The target is a response regulator receiver domain-containing protein from Reichenbachiellaceae, possibly just one domain of it.

Target sequence: MKKLKCVLLIDDDKDCNFLQKRTILRSTWVEYVEVARNGEMALEILKKAKFTPELIFLDINMPKMNGWEFLNELKKIKDTFEKKIVVIMLSSSLNPDDRVLAETYDIVGGFQSKYLDEASLKQILVDHFPTRFDFQQKASR

Starting nanobody, numbered sequentially along the chain rather than by an antibody scheme: QVQLQESGGGLVQPGGSLRLSCAASGTISSLFFMGWYRQAPGKERELVASINDGGTPFYAESVEGRFTISRDNVKNTLYLQMNSLKPEDTAMYYCRDFISNSWGQGTQVTVSS

Predicted complex (target, then binder):
């Protein structure tokens, strides 16, 4: 298995960012984790990134530039990156209207609660990066 | 729609122990991603401990080795066992459900010499 080089966490909650970053790094499947506390900071990280994040966890509800506004800006620049970017939307509630809206964005690969653990990370990696993450045993949920 | 209620605070001497409880009610069916915070007078609220669905804990450096977070999904209750208490642990303690971003009202812990 080859690690993902970089994952970007976008969430205004510093404790959620800290805990989720810790979970991702402890899995040993990701080499670097970048953190942005709003959509504007996230766009600057993407523009200056040494390693393009291949996977983004994006909180919907943020001040200044919310998750939807960030997605709209990302669409404008997505073709400037050498690697395909997968976005997983995170919600504090699994609002069906938000799920339907998220599915209208080609770059969005999933929609789930803010609950991220090693098992859910493993499933996301298998689903979206199958050529790099082909675990011998069946993924369990 | 998650309601959180802390209990178990009180006055204790240095070196003593307390066990805090956080009872969850409402539309919650289990405690997936929860934490304990504390706030001393004049200080910012800080994360003390957390636990995820897999049972993996996190502890702030100031409490590691002395505090233990756990949960009982049958009773929908989160616990914080606090041992070897110090005056510096004096604070209002709050539980938080990170998924719903719900907070309890807090329970006071006072460690006095």
């Amino acid at each position: 298995m080859k690690k993902l080089k970089c994952v970007l966490l976008i969430d205004d909650d510093k404790d959620c960012n800290f805990l989720q970053k810790r979970t991702i790094l402890r899995s040993t499947w990701v080499e670097y984790v970048e953190v942005a506390r709003n959509g504007e900071m996230a766009l600057e990280i993407l523009k200056k990134a040494k390693f393009t994040p291949e996977l983004i966890f994006l909180d919907i509800n943020m001040p200044k530039m919310n998750g939807w506004e960030f997605l709209n800006e990302l669409k404008k620049i997505k073709d400037t990156f050498e690697k395909k970017i997968v976005v997983i939307m995170l919600s504090s509630s699994l609002n069906p209207d938000d799920r339907v809206l998220a599915e209208t964005y080609d770059i969005v690969g999933g929609f789930q609660s803010k609950y991220l653990d090693e098992a859910s990370l493993k499933q996301i990696l298998v689903d979206h990066f199958p050529t790099r993450f082909d675990f011998q045993q069946k993924a369990s949920r | 729609q998650v309601q959180l209620q802390e209990s178990g605070g009180g006055l204790v001497q240095p070196g003593g122990s307390l066990r805090l409880s956080c009872a969850a009610s409402g539309t919650i069916s289990s405690l997936f991603f929860m934490g304990w915070y504390r706030q001393a007078p004049g200080k910012e609220r800080e994360l003390v401990a957390s636990i995820n669905d897999g049972g993996t804990p996190f502890y702030a450096e100031s409490v590691e080795g002395r505090f233990t977070i756990s949960r009982d999904n049958v009773k929908n209750t989160l616990y914080l066992q606090m041992n070897s208490l110090k005056p510096e642990d004096t604070a209002m303690y709050y539980c938080r459900d990170f998924i719903s971003n719900s907070w309890g009202q807090g329970t006071q812990v006072t460690v006095s010499s």

All the structures and effects here are predicted by a model, and real binding may differ.

We begin with R96N, in the binder's CDR3, which is computed to be strongly unfavorable. In the starting design, Arg96 forms a salt bridge with Asp13 on a target loop. Asparagine is shorter and uncharged, and with it the nanobody can no longer be placed reliably on the target. Losing the charge pair is the likely cause. The starting design remains our incumbent, the best so far.

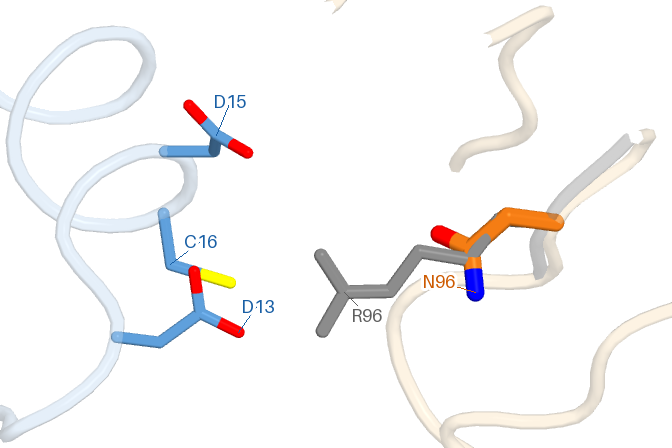
R96N laid onto the earlier pose, with the old side chain gray, the new one orange, and the target's Asp13, Asp15 and Cys16 blue. Each close-up shows one of several predicted models, with close polar atoms joined by dashes; the text follows the consensus of the predictions, so the two can differ.

Next comes G54R/F98N, and the computed effect is very unfavorable. The binder's Gly54, in CDR2, only grazes the target's Tyr115, while Phe98, in CDR3, rests against Cys16 and Leu19 on a target helix. The variant has no dependable binding mode. Arginine may crowd a tight spot, or asparagine may be too polar for that hydrophobic patch, but we cannot separate the two.

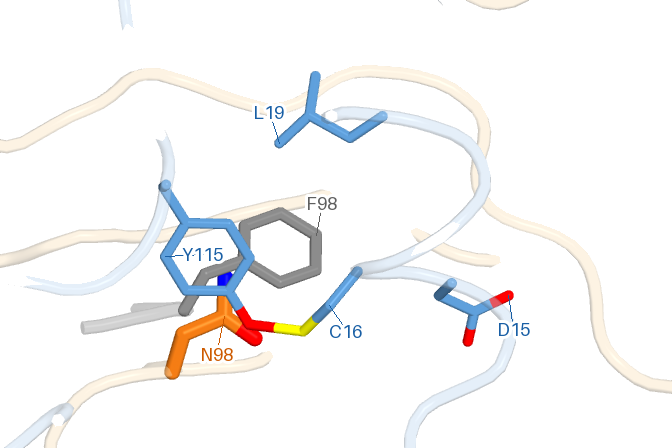
F98N with the target's Asp15, Cys16, Leu19 and Tyr115.

R96Q is also computed to be highly unfavorable. Glutamine reaches farther than asparagine and can donate hydrogen bonds, yet it brings no charge to the target's Asp13, and the pose is again uncertain. A polar side chain alone seems insufficient.

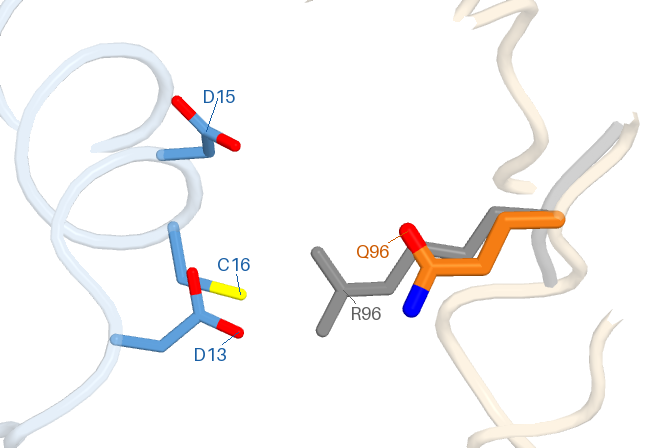
R96Q laid onto the earlier pose, near the target's Asp13, Asp15 and Cys16.

With R96Y, the prediction is heavily unfavorable. Tyrosine offers bulk and a hydroxyl group, but it cannot reproduce the salt bridge to the target's Asp13, and no clear pose emerges. Simply filling arginine's space apparently does not replace it.

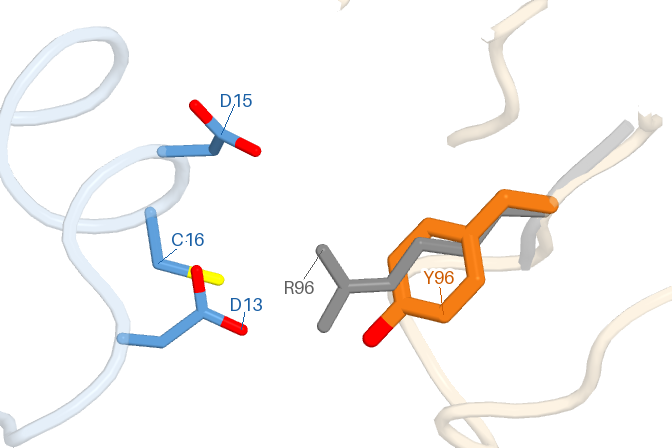
R96Y laid onto the earlier pose, beside the target's Asp13, Asp15 and Cys16.

The pair F32L/S50D is computed to be unfavorable by a wide margin. The binder's Phe32, in CDR1, lies against the target's Tyr115, and Ser50, in CDR2, brushes Leu19. After the swaps, the complex is too uncertain to read contacts from. A carboxylate beside a leucine could be costly to bury, though the loss of the aromatic ring is not tested separately here.

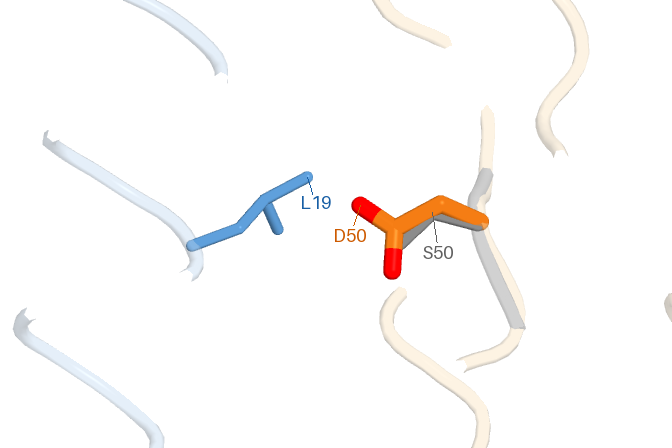
S50D laid onto the earlier pose, next to the target's Leu19.

Now take S50Y/G54I, which comes out as sharply unfavorable in the calculation. Both swaps enlarge small CDR2 residues that make only glancing contact, Ser50 with the target's Leu19 and Gly54 with Tyr115. The nanobody loses its defined placement. Crowding is plausible at either site, and isoleucine also removes glycine's backbone freedom.

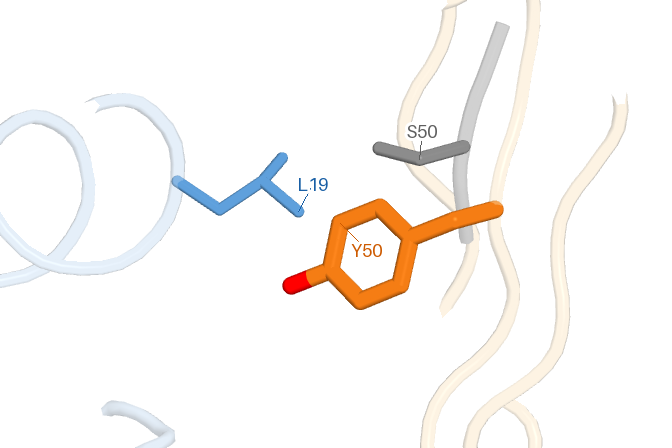
S50Y with the target's Leu19.

For F58I/R96K, the computed result is severely unfavorable. The binder's Phe58, in CDR2, covers Phe18, Leu19 and Arg22 on the target helix, a surface well suited to a flat ring. Isoleucine is smaller and branched, while lysine keeps the charge of Arg96 but lacks its broad guanidinium group. No trustworthy pose remains. Because the swaps come together, we do not learn whether lysine alone could serve Asp13. The starting design is still the incumbent.

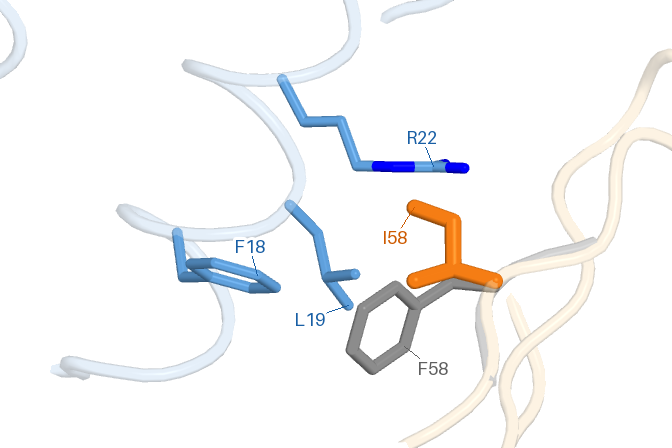
F58I laid onto the earlier pose, with the target's Phe18, Leu19 and Arg22.

T56W/I99G is computed to be favorable. In CDR2, Thr56 has no consistent contact, whereas tryptophan lies across the target's Arg22, Thr23 and Arg26. A broad aromatic ring suits arginines, since it can meet both their aliphatic stems and their flat charged tips. In CDR3, Ile99 leans on the target's Lys114 and Tyr115, while glycine just skims Ser92 and Lys114. The binder's Phe33 also picks up contact with Tyr115. The new tryptophan surface is an appealing explanation, but neither swap is isolated. We carry both forward in the new incumbent.

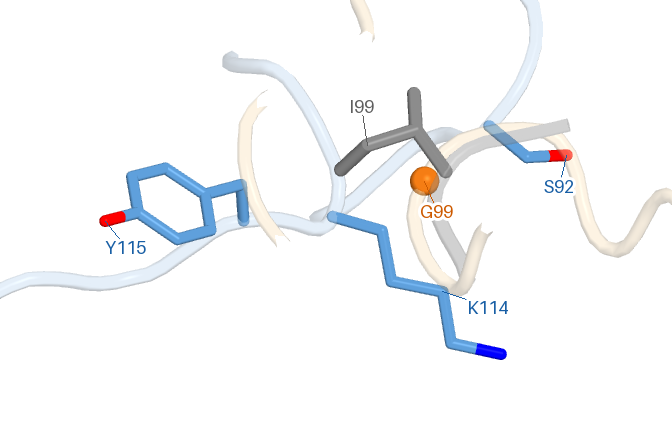
I99G with the target's Ser92, Lys114 and Tyr115.

On that background, F32S is computed to be roughly neutral. Serine still meets the target's Tyr115, as phenylalanine does, so the ring at binder position 32 appears dispensable here. The incumbent keeps Phe32.

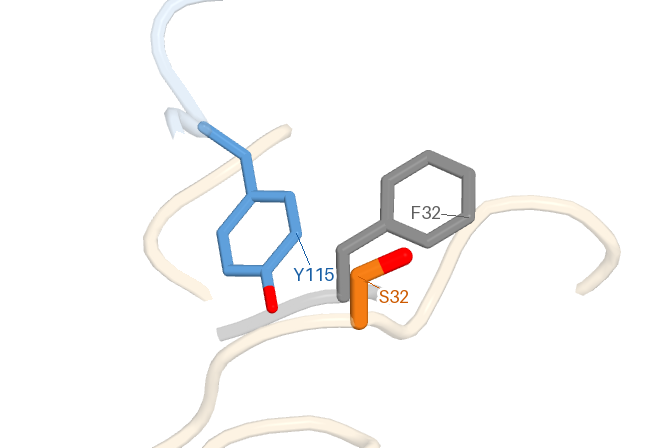
F32S beside the target's Tyr115.

One residue along in CDR1, F33L gives a favorable computed result. Phenylalanine and leucine both contact the target's Leu19 and Tyr115, so the contacts do not explain the gain. Perhaps the smaller, more flexible hydrophobe fits between them more comfortably. Leu33 joins the incumbent.

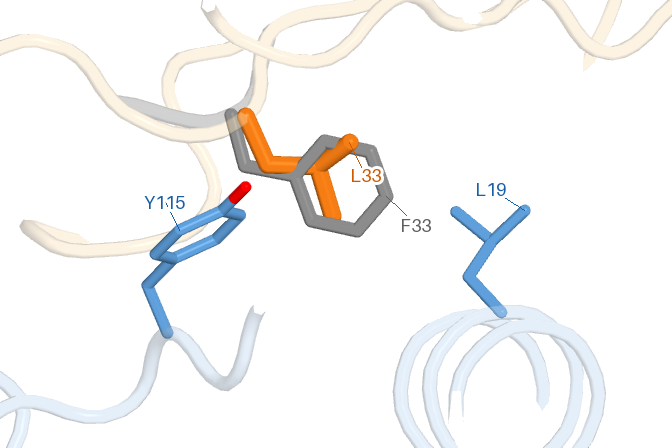
F33L with the target's Leu19 and Tyr115.

Returning to CDR3, we find R96P computed to be deeply unfavorable. In the incumbent, Arg96 pairs with the target's Asp13, although it also sits near the positive Lys114. Proline would remove that repulsion, but it gives up the salt bridge and constrains the backbone, and the pose becomes unreliable. As with the other uncharged replacements, the missing partner for Asp13 is the simplest reading.

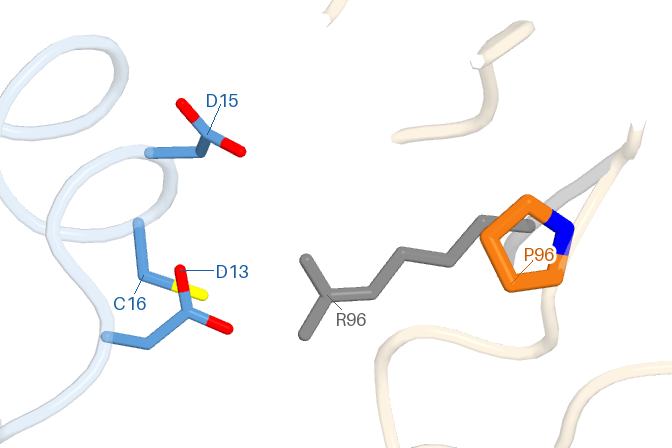
R96P laid onto the earlier pose, near the target's Asp13, Asp15 and Cys16.

S50Y, this time by itself, is computed to be strongly unfavorable. The binder's Ser50 now sits snugly against the target's Leu19, and tyrosine leaves the complex without a settled arrangement. On this background the one swap is enough to do the damage, probably because there is no room for a ring. We keep serine.

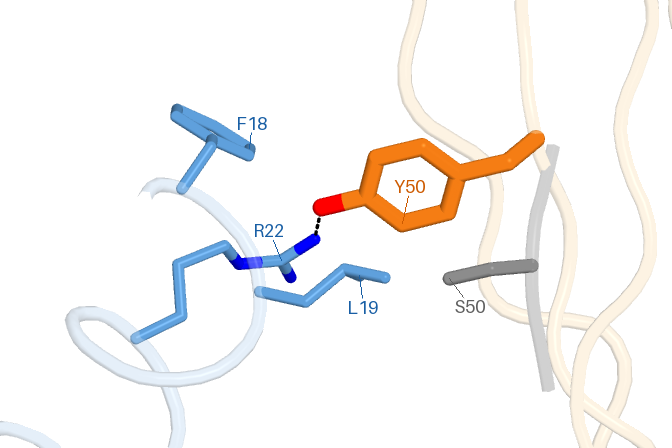
S50Y with the target's Phe18, Leu19 and Arg22.

G99T makes essentially no computed difference. The binder's glycine lightly touches the target's Ser91, Ser92 and Lys114, and threonine is similarly tentative with Ser92, Ser113 and Tyr115. The position seems to accept a small side chain without profiting from it, and Gly99 stays.

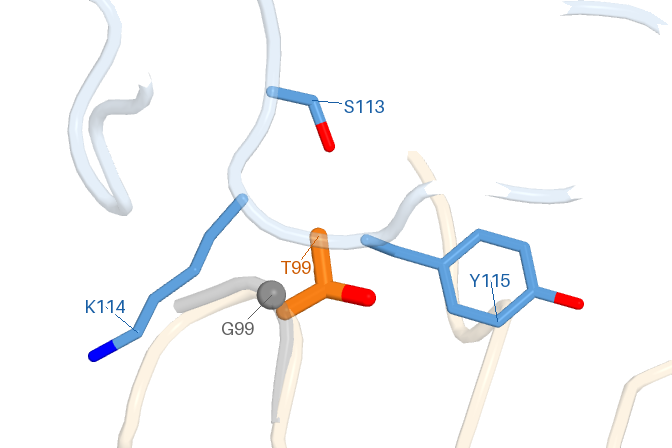
G99T with the target's Ser113, Lys114 and Tyr115.

The swap F32K is computed to be favorable. By now the binder's Phe32 makes only faint contact with the target's Ser113 and Tyr115, whereas lysine forms a salt bridge with Asp117 on a target loop. The binder's Arg96 also ceases to lie close to Lys114. Since serine here changed little on an earlier background, the benefit probably comes from adding the charge rather than removing the ring. This variant becomes the incumbent.

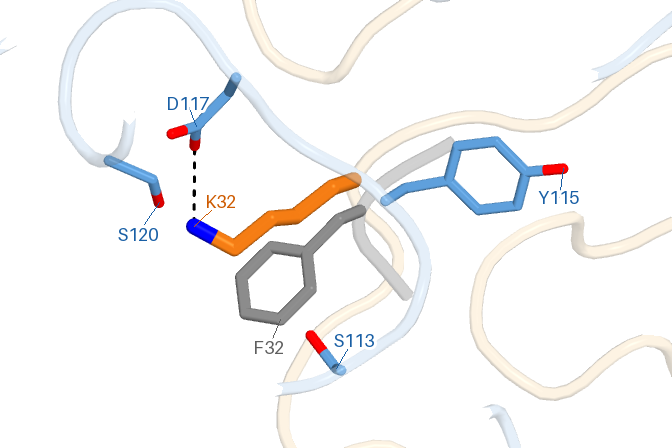
F32K with the target's Ser113, Tyr115, Asp117 and Ser120.

In CDR2, N52T yields a favorable prediction. The binder's Asn52 has no persistent contact, and threonine merely grazes the target's Tyr115. Elsewhere, Lys32 gains a hydrogen bond to the target's Ser120, while Arg96 is once more near Lys114. The direct contact explains little, so the effect may be indirect, through a small adjustment of the loops. We keep Thr52.

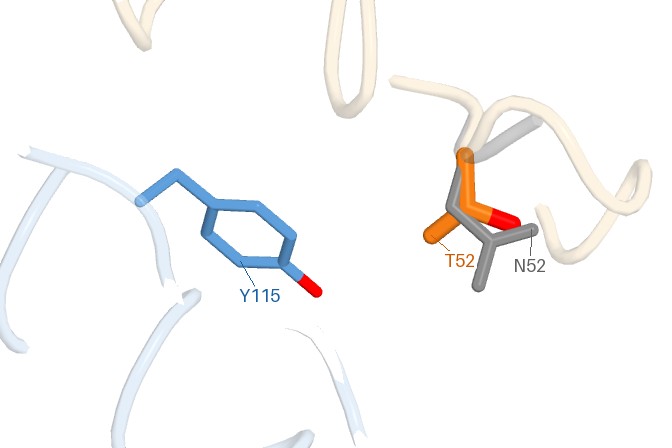
N52T beside the target's Tyr115.

That incumbent is the best design overall. It carries F32K/F33L/N52T/T56W/I99G, is computed to be far more favorable than the start, and has a confidently predicted interface.

Final sequence: QVQLQESGGGLVQPGGSLRLSCAASGTISSLKLMGWYRQAPGKERELVASITDGGWPFYAESVEGRFTISRDNVKNTLYLQMNSLKPEDTAMYYCRDFGSNSWGQGTQVTVSS

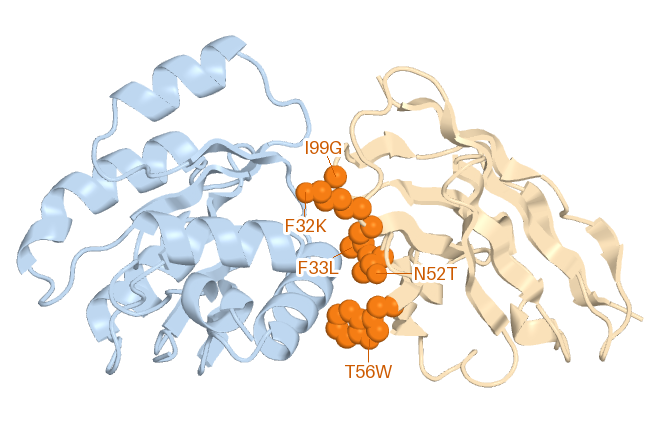
The whole final complex, with the target pale blue, the binder pale orange, and side chains that differ from the start as orange spheres.

So what does this target want from a binder? The predictions favor a hydrophobic center around the target's Leu19, supplied by the binder's Leu33, Leu47, Phe58 and Phe98, with a small residue such as serine at position 50. At position 33, leucine is preferred to phenylalanine. Farther along the helix, the best design lays Trp56 over the target's Arg22, Thr23 and Arg26, though tryptophan was only tried together with Gly99. The binder's framework Tyr37 hydrogen-bonds to Asp15, and the backbone of Pro57 to Arg22, but neither was varied.

Around that center, the predictions favor positive side chains facing the target's loop aspartates: Arg96 for Asp13, and Lys32 for Asp117, with an added hydrogen bond to Ser120. They also prefer threonine to asparagine at binder position 52, and accept either glycine or threonine at 99.

What they disfavor most clearly is an uncharged residue at binder position 96 or a bulky ring at 50. Aspartate at 50, larger residues at 54, and the loss of the rings at 58 or 98 deserve caution too, although each was seen only alongside another swap.